# Changing a nanobody's interface with a DUF1801 protein

The starting design is a nanobody of 116 residues, modelled with its binding loops, CDR1, CDR2 and CDR3, against strands and neighbouring loops of the target, a DUF1801 domain-containing protein from Leucobacter tardus. All structures and binding outcomes here are computed predictions, and none comes from an experiment.

Target sequence: MPPASPAMFPSDTPVADVLERATGPRRPEVDALLDLFGEITHEPPVVWAGRIIGFGDVEYRYASGHGGRIPLLAFAPGAARHTIYLVSDFSEKWPELLSRLGPHRASTACLYVTRLSALDRDVLRELLERSLAETRAAAA

Starting design: EVKLVESGGGLVQPGGSLRLSCAASGSTKPFILMGWYRQTPGKQRDLVADIWDGGDTRYGDSVKGRFTISRDNTKNTVYLQMNSLKPEDTAVYYCYGKLSLIEEYWGQGTQVTVSS

In silico complex, binder last:
């Protein structure tokens, strides 16, 4: 019996269904995120885990043989905030960029943003590009 | 070294309740996702419930309304409250967590047996 797969799989769920999770002023901001992530990755959006909009689809495998599939970049729309998924410890890796980004909260691998309009778009793009580069290198 | 340790399994009568706990050790950083899968002999692990760092939850169809997942970020611990237990809930329950979209960990499993 093969090992159990993790919860993170791409699906045929329509992207439009997930976009509705964002409300009010954040709804048009999701369209801006779709454009930005698509431009950076050159990949179409796909729904992962029922709520994440992922761009790209790469296989990885740890030395133990454990692994799975991941998107290259991803975000999740929400009623209260946008969640952007970045490489682990991004805030420790790039504190200078985060200091210039604008209002946010950071966890180990999530960037939480109440309003995209309050961020520096060039800084956000740089964060995404750095995270993308590391994710591609880890998957190679 | 990051490890997930389950507790709270056991034998319970139909209609009873149990609460599972899973604590992460070796990392003080919160997981982006923690949750539970279960496995009966000869079958693949099925999603029971998971909870994301932002608070969003997911439940398997067979447990909706009976099970509640929660987490305590200060203790890096996830809980599963299981009410109205049925014999078909009998399984090994595995704690599961992701630190990032890539990094994932599994616990050793805890047996839950629902039998009269």
């Amino acid at each position: 019996m093969p090992p159990a797969s993790p919860a993170m799989f791409p699906s045929d769920t329509p992207v439009a269904d997930v976009l509705e999770r964002a409300t009010g002023p954040r709804r048009p901001e999701v369209d801006a995120l779709l454009d930005l992530f698509g431009e950076i990755t050159h990949e179409p959006p796909v729904v992962w885990a029922g709520r994440i909009i992922g761009f790209g689809d790469v296989e990885y495998r740890y030395a133990s043989g454990h692994g799975g599939r991941i998107p290259l970049l991803a975000f999740a729309p929400g009623a209260a905030r946008h969640t952007i998924y970045l490489v682990s410890d991004f805030s420790e890796k790039w504190p200078e960029l985060l200091s210039r980004l604008g209002p946010h909260r950071a966890s180990t691998a999530c960037l939480y943003v109440t309003r995209l309009s309050a961020l520096d778009r060039d800084v956000l793009r740089e964060l995404l590009e750095r995270s993308l580069a590391e994710t591609r290198a880890a998957a190679a | 070294e990051v490890k997930l340790v389950e507790s709270g399994g056991g034998l319970v009568q139909p209609g009873g309740s149990l609460r599972l706990s899973c604590a992460a050790s070796g990392s003080t950083k919160p997981f982006i996702l923690m949750g539970w899968y279960r496995q009966t002999p000869g079958k693949q692990r099925d999603l029971v419930a998971d909870i994301w760092d932002g608070g969003d939850t997911r439940y398997g169809d067979s447990v909706k309304g009976r099970f509640t997942i929660s987490r305590d970020n200060t203790k890096n611990t996830v809980y599963l409250q299981m009410n109205s237990l049925k014999p078909e809930d009998t399984a090994v329950y595995y704690c599961y967590g992701k630190l990032s979209l890539i990094e994932e960990y599994w616990g050793q499993g805890t047996q839950v047996t629902v039998s009269s």

Residues are numbered sequentially along each chain, without an antibody numbering scheme.

In the binder's CDR1, Lys29 forms salt bridges with target Asp89 and Glu92, and Ile32 rests on target Tyr85, Ala109 and Cys110. In CDR2, Trp52 lies against target Arg51, Ile52 and Tyr85, while Asp53 and Asp56 make polar contacts. In CDR3, Leu101 and Ile102 cover a largely hydrophobic patch formed by target Met8, Tyr60, Ile70, Pro71 and Tyr85.

Every change is made in the binder. Each design is built from the best design so far and compared with it.

## Design 1: Gly54Ile + Asp56Gln

Q: What do a bulkier position 54 and an uncharged position 56 do in CDR2?

A: Gly54Ile + Asp56Gln is expected to hurt binding. Beforehand, Gly54 only grazes target Tyr112, while Asp56 forms a salt bridge with target Arg21 and leans on Arg51. The variant cannot be placed reliably on the target, so its contacts are unknown. Losing glycine's small size or flexibility may matter, but this design cannot separate the changes.

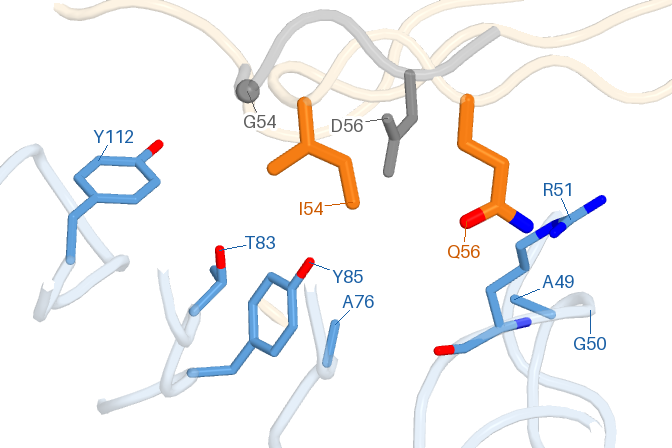
Gly54Ile + Asp56Gln is shown with old side chains in gray, new ones in orange, and target residues, including Arg51, Tyr85 and Tyr112, in blue. Only one of the repeated predictions is pictured each time, with dashes for its possible hydrogen bonds; the text goes by what most predictions agree on, which may be fewer bonds.

## Design 2: Tyr96Leu + Ser100Ile

Q: How does CDR3 respond to aliphatic side chains at positions 96 and 100?

A: Predicted binding is greatly reduced by Tyr96Leu + Ser100Ile. In the starting design, Tyr96 sits against target Ala7, and Ser100 brushes target Ser88 and Ala109. No dependable model of the new complex emerges, and either change could be responsible.

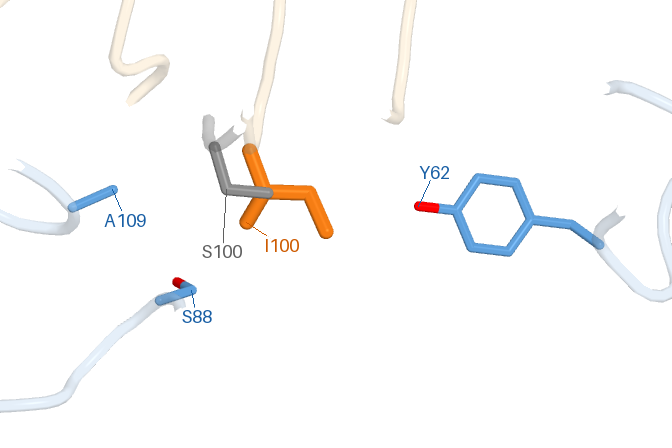
Ser100Ile is shown beside target Tyr62, Ser88 and Ala109.

## Design 3: Asp53Gln + Gly54Ala

Q: What happens when neighbouring CDR2 residues each grow a little?

A: With Asp53Gln + Gly54Ala, the nanobody is predicted to bind more weakly. Asp53 originally hydrogen-bonds to target Ser107 and Tyr112, with Gly54 at the edge of that tyrosine. A longer amide might miss those partners, or alanine might strain the loop, but the variant's position is too uncertain to tell.

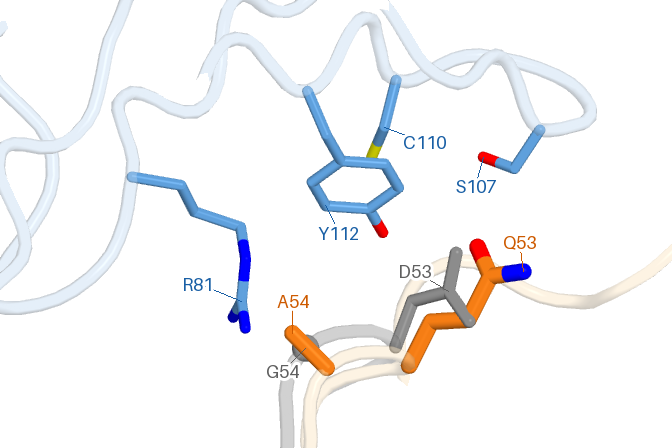
Asp53Gln + Gly54Ala is overlaid on the earlier design's pose, near target Arg81, Ser107, Cys110 and Tyr112.

## Design 4: Trp52Tyr

Q: How does a smaller aromatic residue fare at position 52 of CDR2?

A: Trp52Tyr is predicted to be harmful. The tryptophan spans target Arg51, Ile52 and Tyr85, offering a broad face suited to both arginine and hydrophobic side chains. Tyrosine may cover too little of this surface, although there is no trustworthy structure to confirm it.

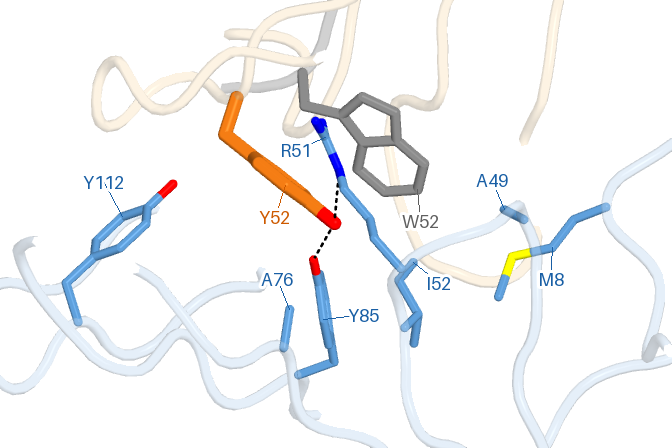
Trp52Tyr is shown among target Met8, Ala49, Arg51, Ile52 and Tyr85.

## Design 5: Leu101Phe

Q: What does an aromatic ring do at position 101 of CDR3?

A: Leu101Phe is expected to help, and this becomes the best design so far. Leucine touches target Met8, Pro71 and Tyr85. Phenylalanine keeps those partners and also reaches target Ile70 and Ala74, which suggests that it fills the hydrophobic site more completely.

Nearby, binder Trp52 trades its contact with target Tyr85 for one with Ala49, and binder Tyr37 loses a hydrogen bond to the backbone of target Ala7.

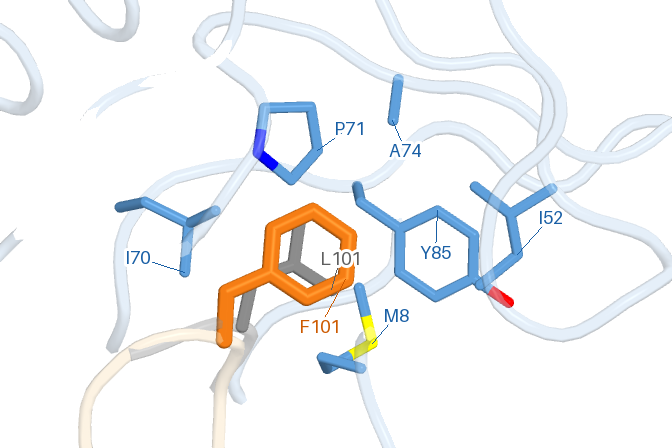
Leu101Phe is shown with target Met8, Ile70, Pro71, Ala74 and Tyr85.

## Design 6: Phe101Val

Q: What if the same position holds a small, branched side chain?

A: Phe101Val sharply reduces predicted binding, so phenylalanine stays. The change removes the ring that reaches from target Met8 to Ala74 and Tyr85, and the variant has no reliable placement. Valine is nonpolar too, so the site probably needs size and reach as well as hydrophobicity.

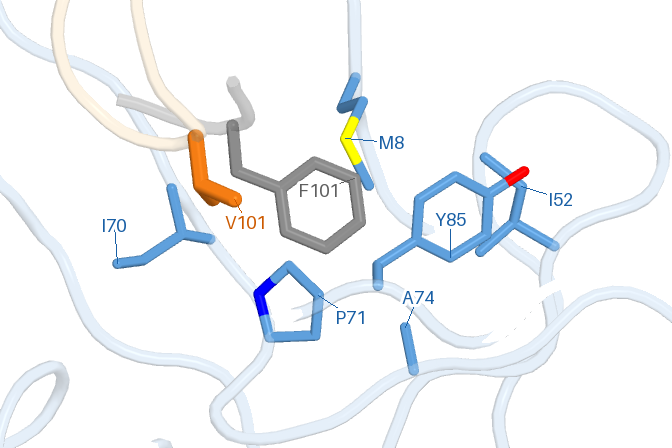
Phe101Val is shown with target Met8, Ile70, Pro71, Ala74 and Tyr85.

## Design 7: Leu99Thr + Ser100Val

Q: How do beta-branched residues fare just before binder Phe101?

A: Leu99Thr + Ser100Val is predicted to be very harmful. In the best design so far, Leu99 rests on target Thr108, and Ser100 makes only glancing contact with target Ser88 and Ala109. The new contacts cannot be established. Branching close to the backbone could distort CDR3, but neither change is tested alone.

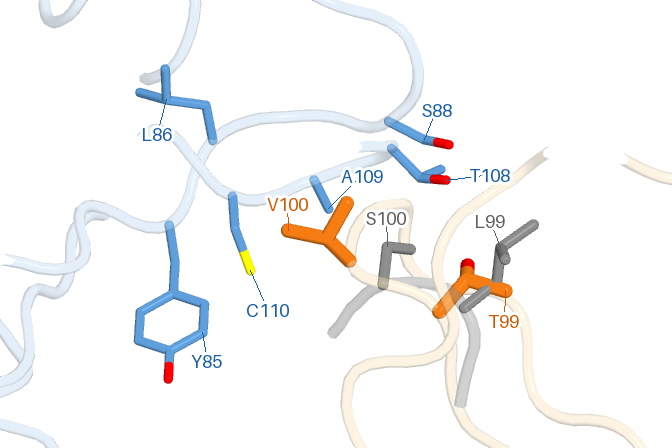
Leu99Thr + Ser100Val is overlaid on the earlier design's pose, near target Ser88, Thr108 and Ala109.

## Design 8: Pro30Phe + Ile102Leu

Q: What comes of an aromatic residue in CDR1 together with a reshaped side chain in CDR3?

A: The nanobody carrying Pro30Phe + Ile102Leu is predicted to bind more tightly, and both changes are carried forward. Phe30 lies against target Ser107, as proline does, and restores a backbone hydrogen bond to target Thr108 seen in the starting design.

Leu102 keeps isoleucine's packing against target Tyr60 and Ile70 and its backbone hydrogen bond to Tyr62. It stops packing against Tyr62 and reaches Thr135 on a target helix. Elsewhere, binder Ile32 and Asp53 gain contacts with target Tyr85, while binder Lys29 loses its salt bridge to target Glu92. The benefit could come from either change or both.

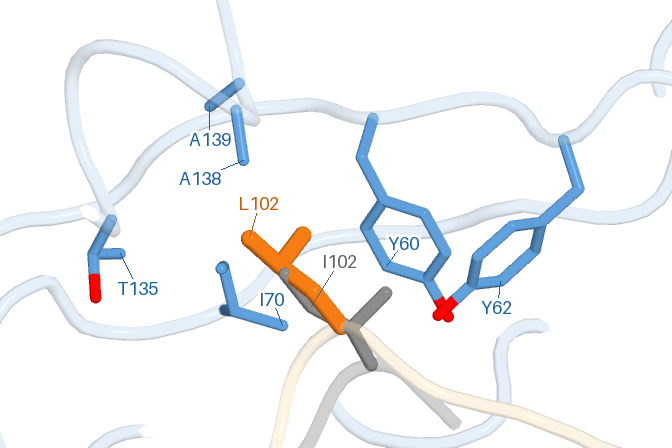
Ile102Leu is shown with target Tyr60, Tyr62, Ile70, Thr135 and Ala138.

## Design 9: Phe30Ile + Ser100Gln

Q: What follows from an aliphatic position 30 and a longer polar position 100?

A: Phe30Ile + Ser100Gln is expected to hurt badly. It replaces the ring lying on target Ser107 and the serine that now sits against target Ser88. With no credible arrangement for the new complex, contacts cannot show which change does the damage.

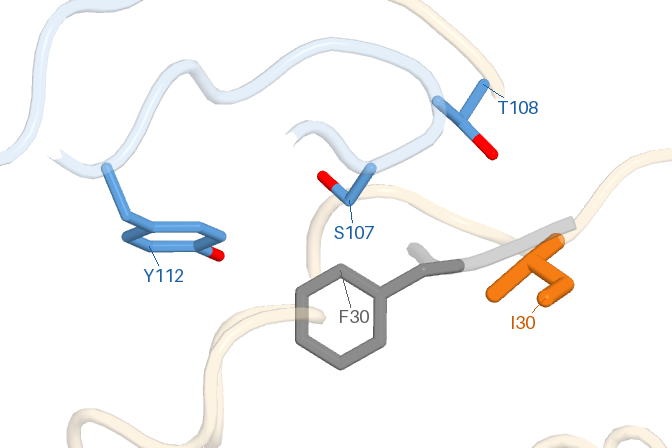
Phe30Ile is shown beside target Ser107, Thr108 and Tyr112.

## Design 10: Glu104Thr

Q: What does a shorter, neutral side chain do near the end of CDR3?

A: Predicted binding falls steeply with Glu104Thr. Glutamate lies along target Tyr62 and His66, whereas threonine hydrogen-bonds to Ser5 in the target's N-terminal tail. That bond appears to be a poor substitute, perhaps because glutamate's length or charge helps seat CDR3 against the target strands.

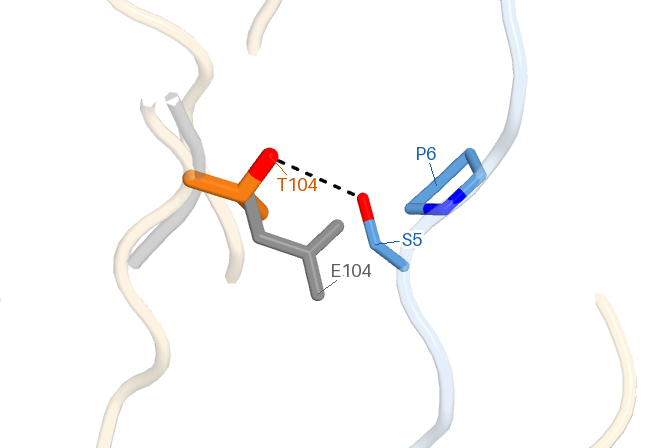
Glu104Thr is shown near target Ser5 and Pro6, with the old binder overlaid on the new pose.

## Design 11: Lys98Met

Q: What happens when position 98 of CDR3 stays long but loses its charge?

A: Lys98Met improves predicted binding and joins the best design so far. Lysine hydrogen-bonds to target Tyr60, while methionine settles against target Met8. A flexible, nonpolar chain plausibly suits that neighbour better than a charged one.

The binder also gains contacts along the target's tail: Leu33 meets target Ala7, Tyr37 meets target Pro3, and Gln44 hydrogen-bonds to the backbone of target Pro2. In exchange, binder Trp52 leaves target Ala49, and binder Asp53 and Arg58 lose hydrogen bonds to target Tyr85 and Ala7, respectively.

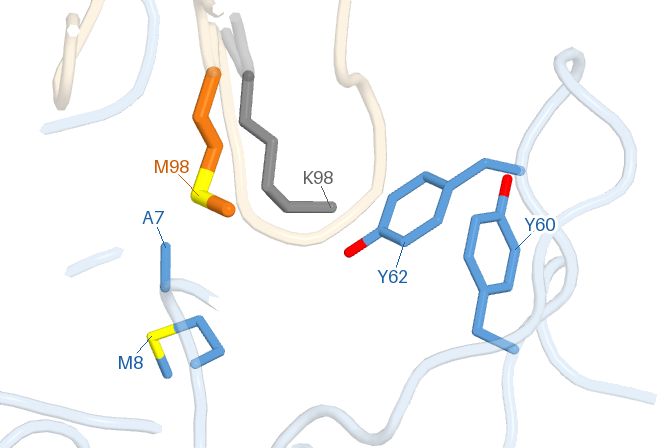
Lys98Met is shown with target Ala7, Met8, Tyr60 and Tyr62.

## Design 12: Arg58Asn + Glu103Trp

Q: What is the effect of replacing charged residues in both CDR2 and CDR3?

A: Arg58Asn + Glu103Trp is predicted to bind far more weakly. Arg58 hydrogen-bonds to the backbone of target Ser5 and Pro6, and Glu103 to target Ser88. Neither replacement keeps a lasting contact. Binder Leu33 and Tyr37 also lose contacts with the tail, and new packing by binder Trp52, Asp53 and Tyr96 apparently fails to compensate. Each change's share is unknown.

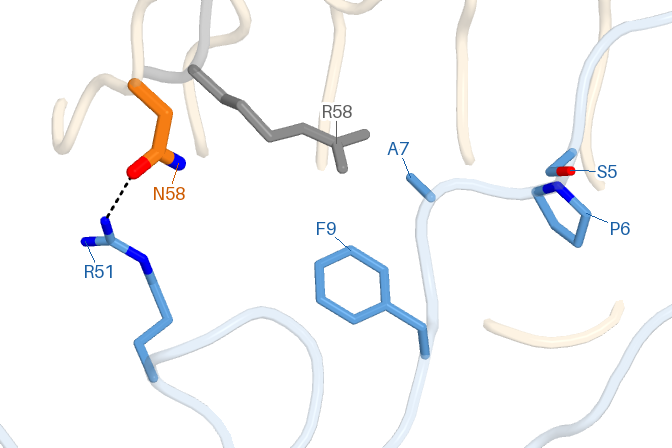
Arg58Asn is shown near target Ser5, Pro6, Ala7, Phe9 and Arg51.

## Design 13: Asp56Leu

Q: How does a nonpolar residue fare beside the target's arginines?

A: Asp56Leu leaves predicted binding about unchanged and is not kept. Aspartate now forms salt bridges with target Arg21 and Arg51, while leucine retains only the packing against Arg51. The bridges may bring little net benefit, since pairing charges costs them some favorable contact with water.

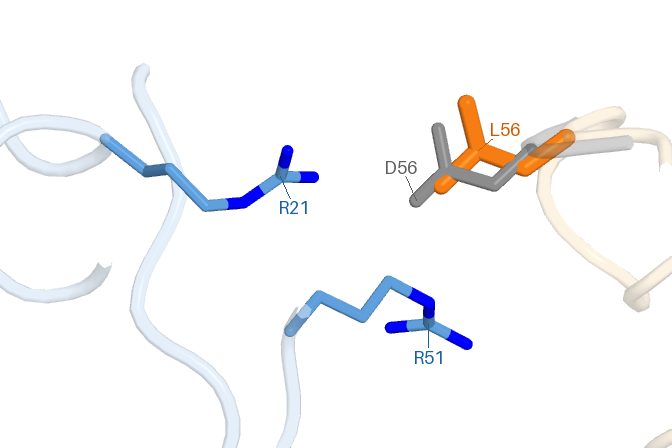
Asp56Leu is shown beside target Arg21 and Arg51.

## Design 14: Leu102Ser

Q: What does a small polar residue do at position 102?

A: Leu102Ser is expected to hurt. In the best design so far, leucine touches target Tyr60, Ile70, Thr135 and Ala138, and its backbone hydrogen-bonds to Tyr60. Serine keeps only the packing against Tyr60. It is probably too short and polar to bridge the target's strands and helix.

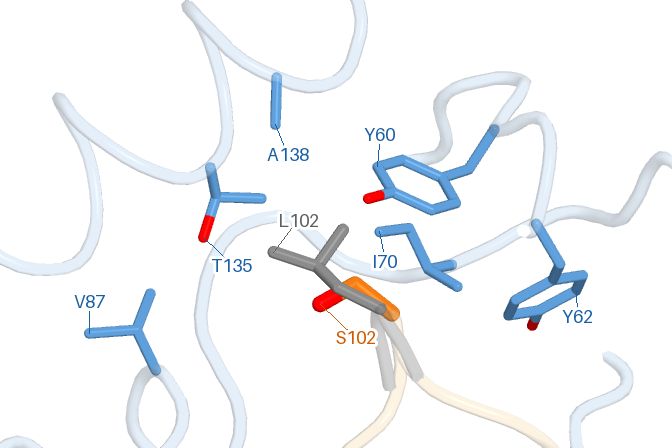
Leu102Ser is shown with target Tyr60, Ile70, Thr135 and Ala138.

## Design 15: Phe101Tyr

Q: What does adding a hydroxyl to the ring at position 101 do?

A: Predicted binding is reduced by Phe101Tyr. Tyrosine preserves the contacts with target Met8, Ile70, Pro71 and Tyr85 and the backbone hydrogen bond to Tyr62, but loses Ala74. A likely cost is placing a hydroxyl in a hydrophobic site with no evident hydrogen-bond partner.

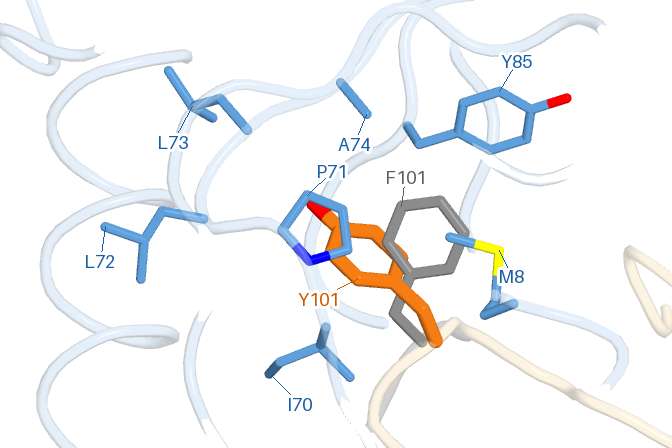
Phe101Tyr is shown among target Met8, Ile70, Pro71, Ala74 and Tyr85.

## Design 16: Asp56Asn

Q: What if position 56 keeps its shape but becomes neutral?

A: Asp56Asn is predicted to be harmless, with no clear gain, so aspartate stays. Asparagine gives up the salt bridges to target Arg21 and Arg51, yet still rests on Arg51 and hydrogen-bonds to it. As with leucine, the charge seems dispensable.

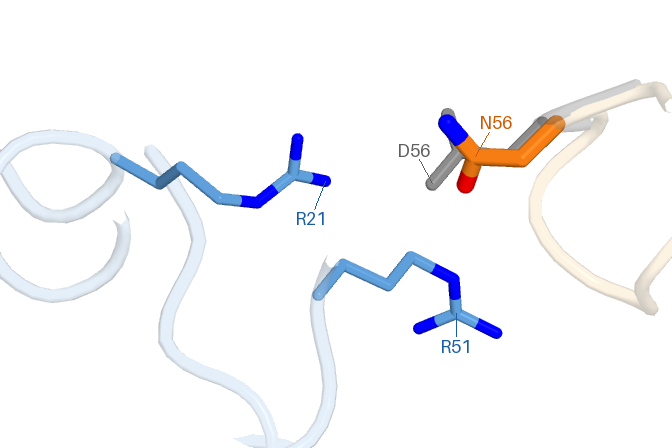
Asp56Asn is shown beside target Arg21 and Arg51.

## Design 17: Asp56Ser + Phe101Tyr

Q: How does tyrosine at position 101 fare alongside serine at position 56?

A: Asp56Ser + Phe101Tyr is predicted to be harmful. Ser56 loses the salt bridges and scarcely reaches target Arg51, and binder Leu33 parts from target Ala7. Tyr101 keeps all of phenylalanine's contacts this time, including target Ala74. Tyrosine alone already reduces predicted binding, so its hydroxyl is a plausible cause, though serine may contribute.

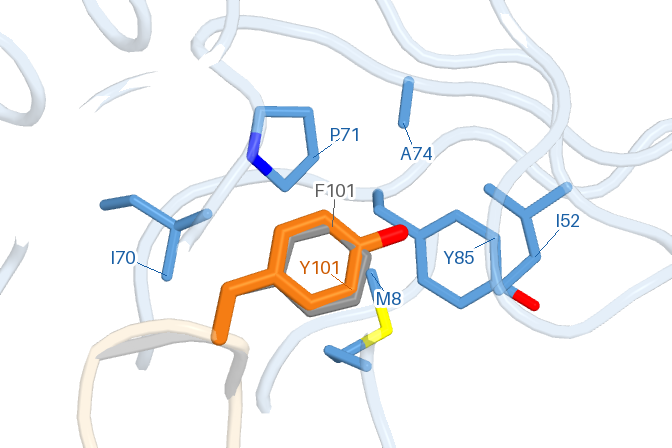
Phe101Tyr is shown with target Met8, Ile52, Ile70, Pro71, Ala74 and Tyr85.

## The final design: Pro30Phe + Lys98Met + Leu101Phe + Ile102Leu

Design 11 is the best overall. It is predicted to bind far more tightly than the starting design, and its interface is modelled with confidence.

Final sequence: EVKLVESGGGLVQPGGSLRLSCAASGSTKFFILMGWYRQTPGKQRDLVADIWDGGDTRYGDSVKGRFTISRDNTKNTVYLQMNSLKPEDTAVYYCYGMLSFLEEYWGQGTQVTVSS

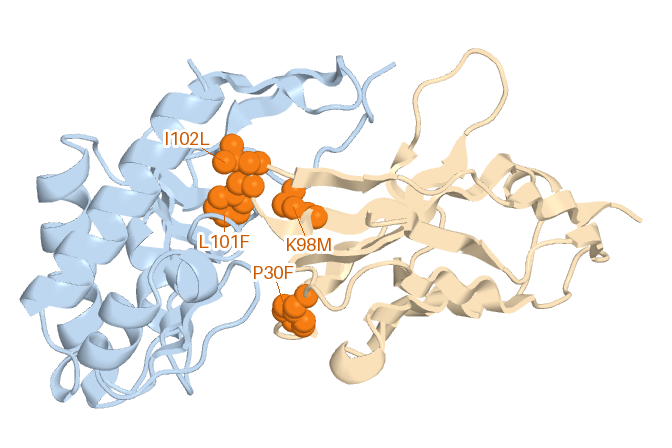
The whole final complex is shown with the target in pale blue, the binder in pale orange, and Pro30Phe, Lys98Met, Leu101Phe and Ile102Leu as orange spheres.

## What this target wants from a binder

The predictions favor a hydrophobic core in CDR3. Binder position 101 does best with phenylalanine against target Met8, Ile70, Pro71, Ala74 and Tyr85. Position 102 suits leucine, which reaches from target Tyr60 to the helix, and position 98 prefers methionine to lysine beside target Met8.

Around this core, they favor keeping the binder's broad Trp52 ring and long, acidic Glu104. Binder Phe30 and the hydrogen-bonding Asp53, Arg58 and Glu103 also look worth keeping, though the evidence comes only from combined changes. In the final model, framework residues such as binder Tyr37 and Gln44 hold the target's tail. Binder position 56 is tolerant, accepting leucine or asparagine despite the lost salt bridges.

The predictions argue against a smaller side chain or a ring hydroxyl at binder position 101, serine at 102, tyrosine at 52 and threonine at 104. They also suggest caution in enlarging binder Gly54 or Ser100: every such design is predicted to bind more weakly, although each carries another change too.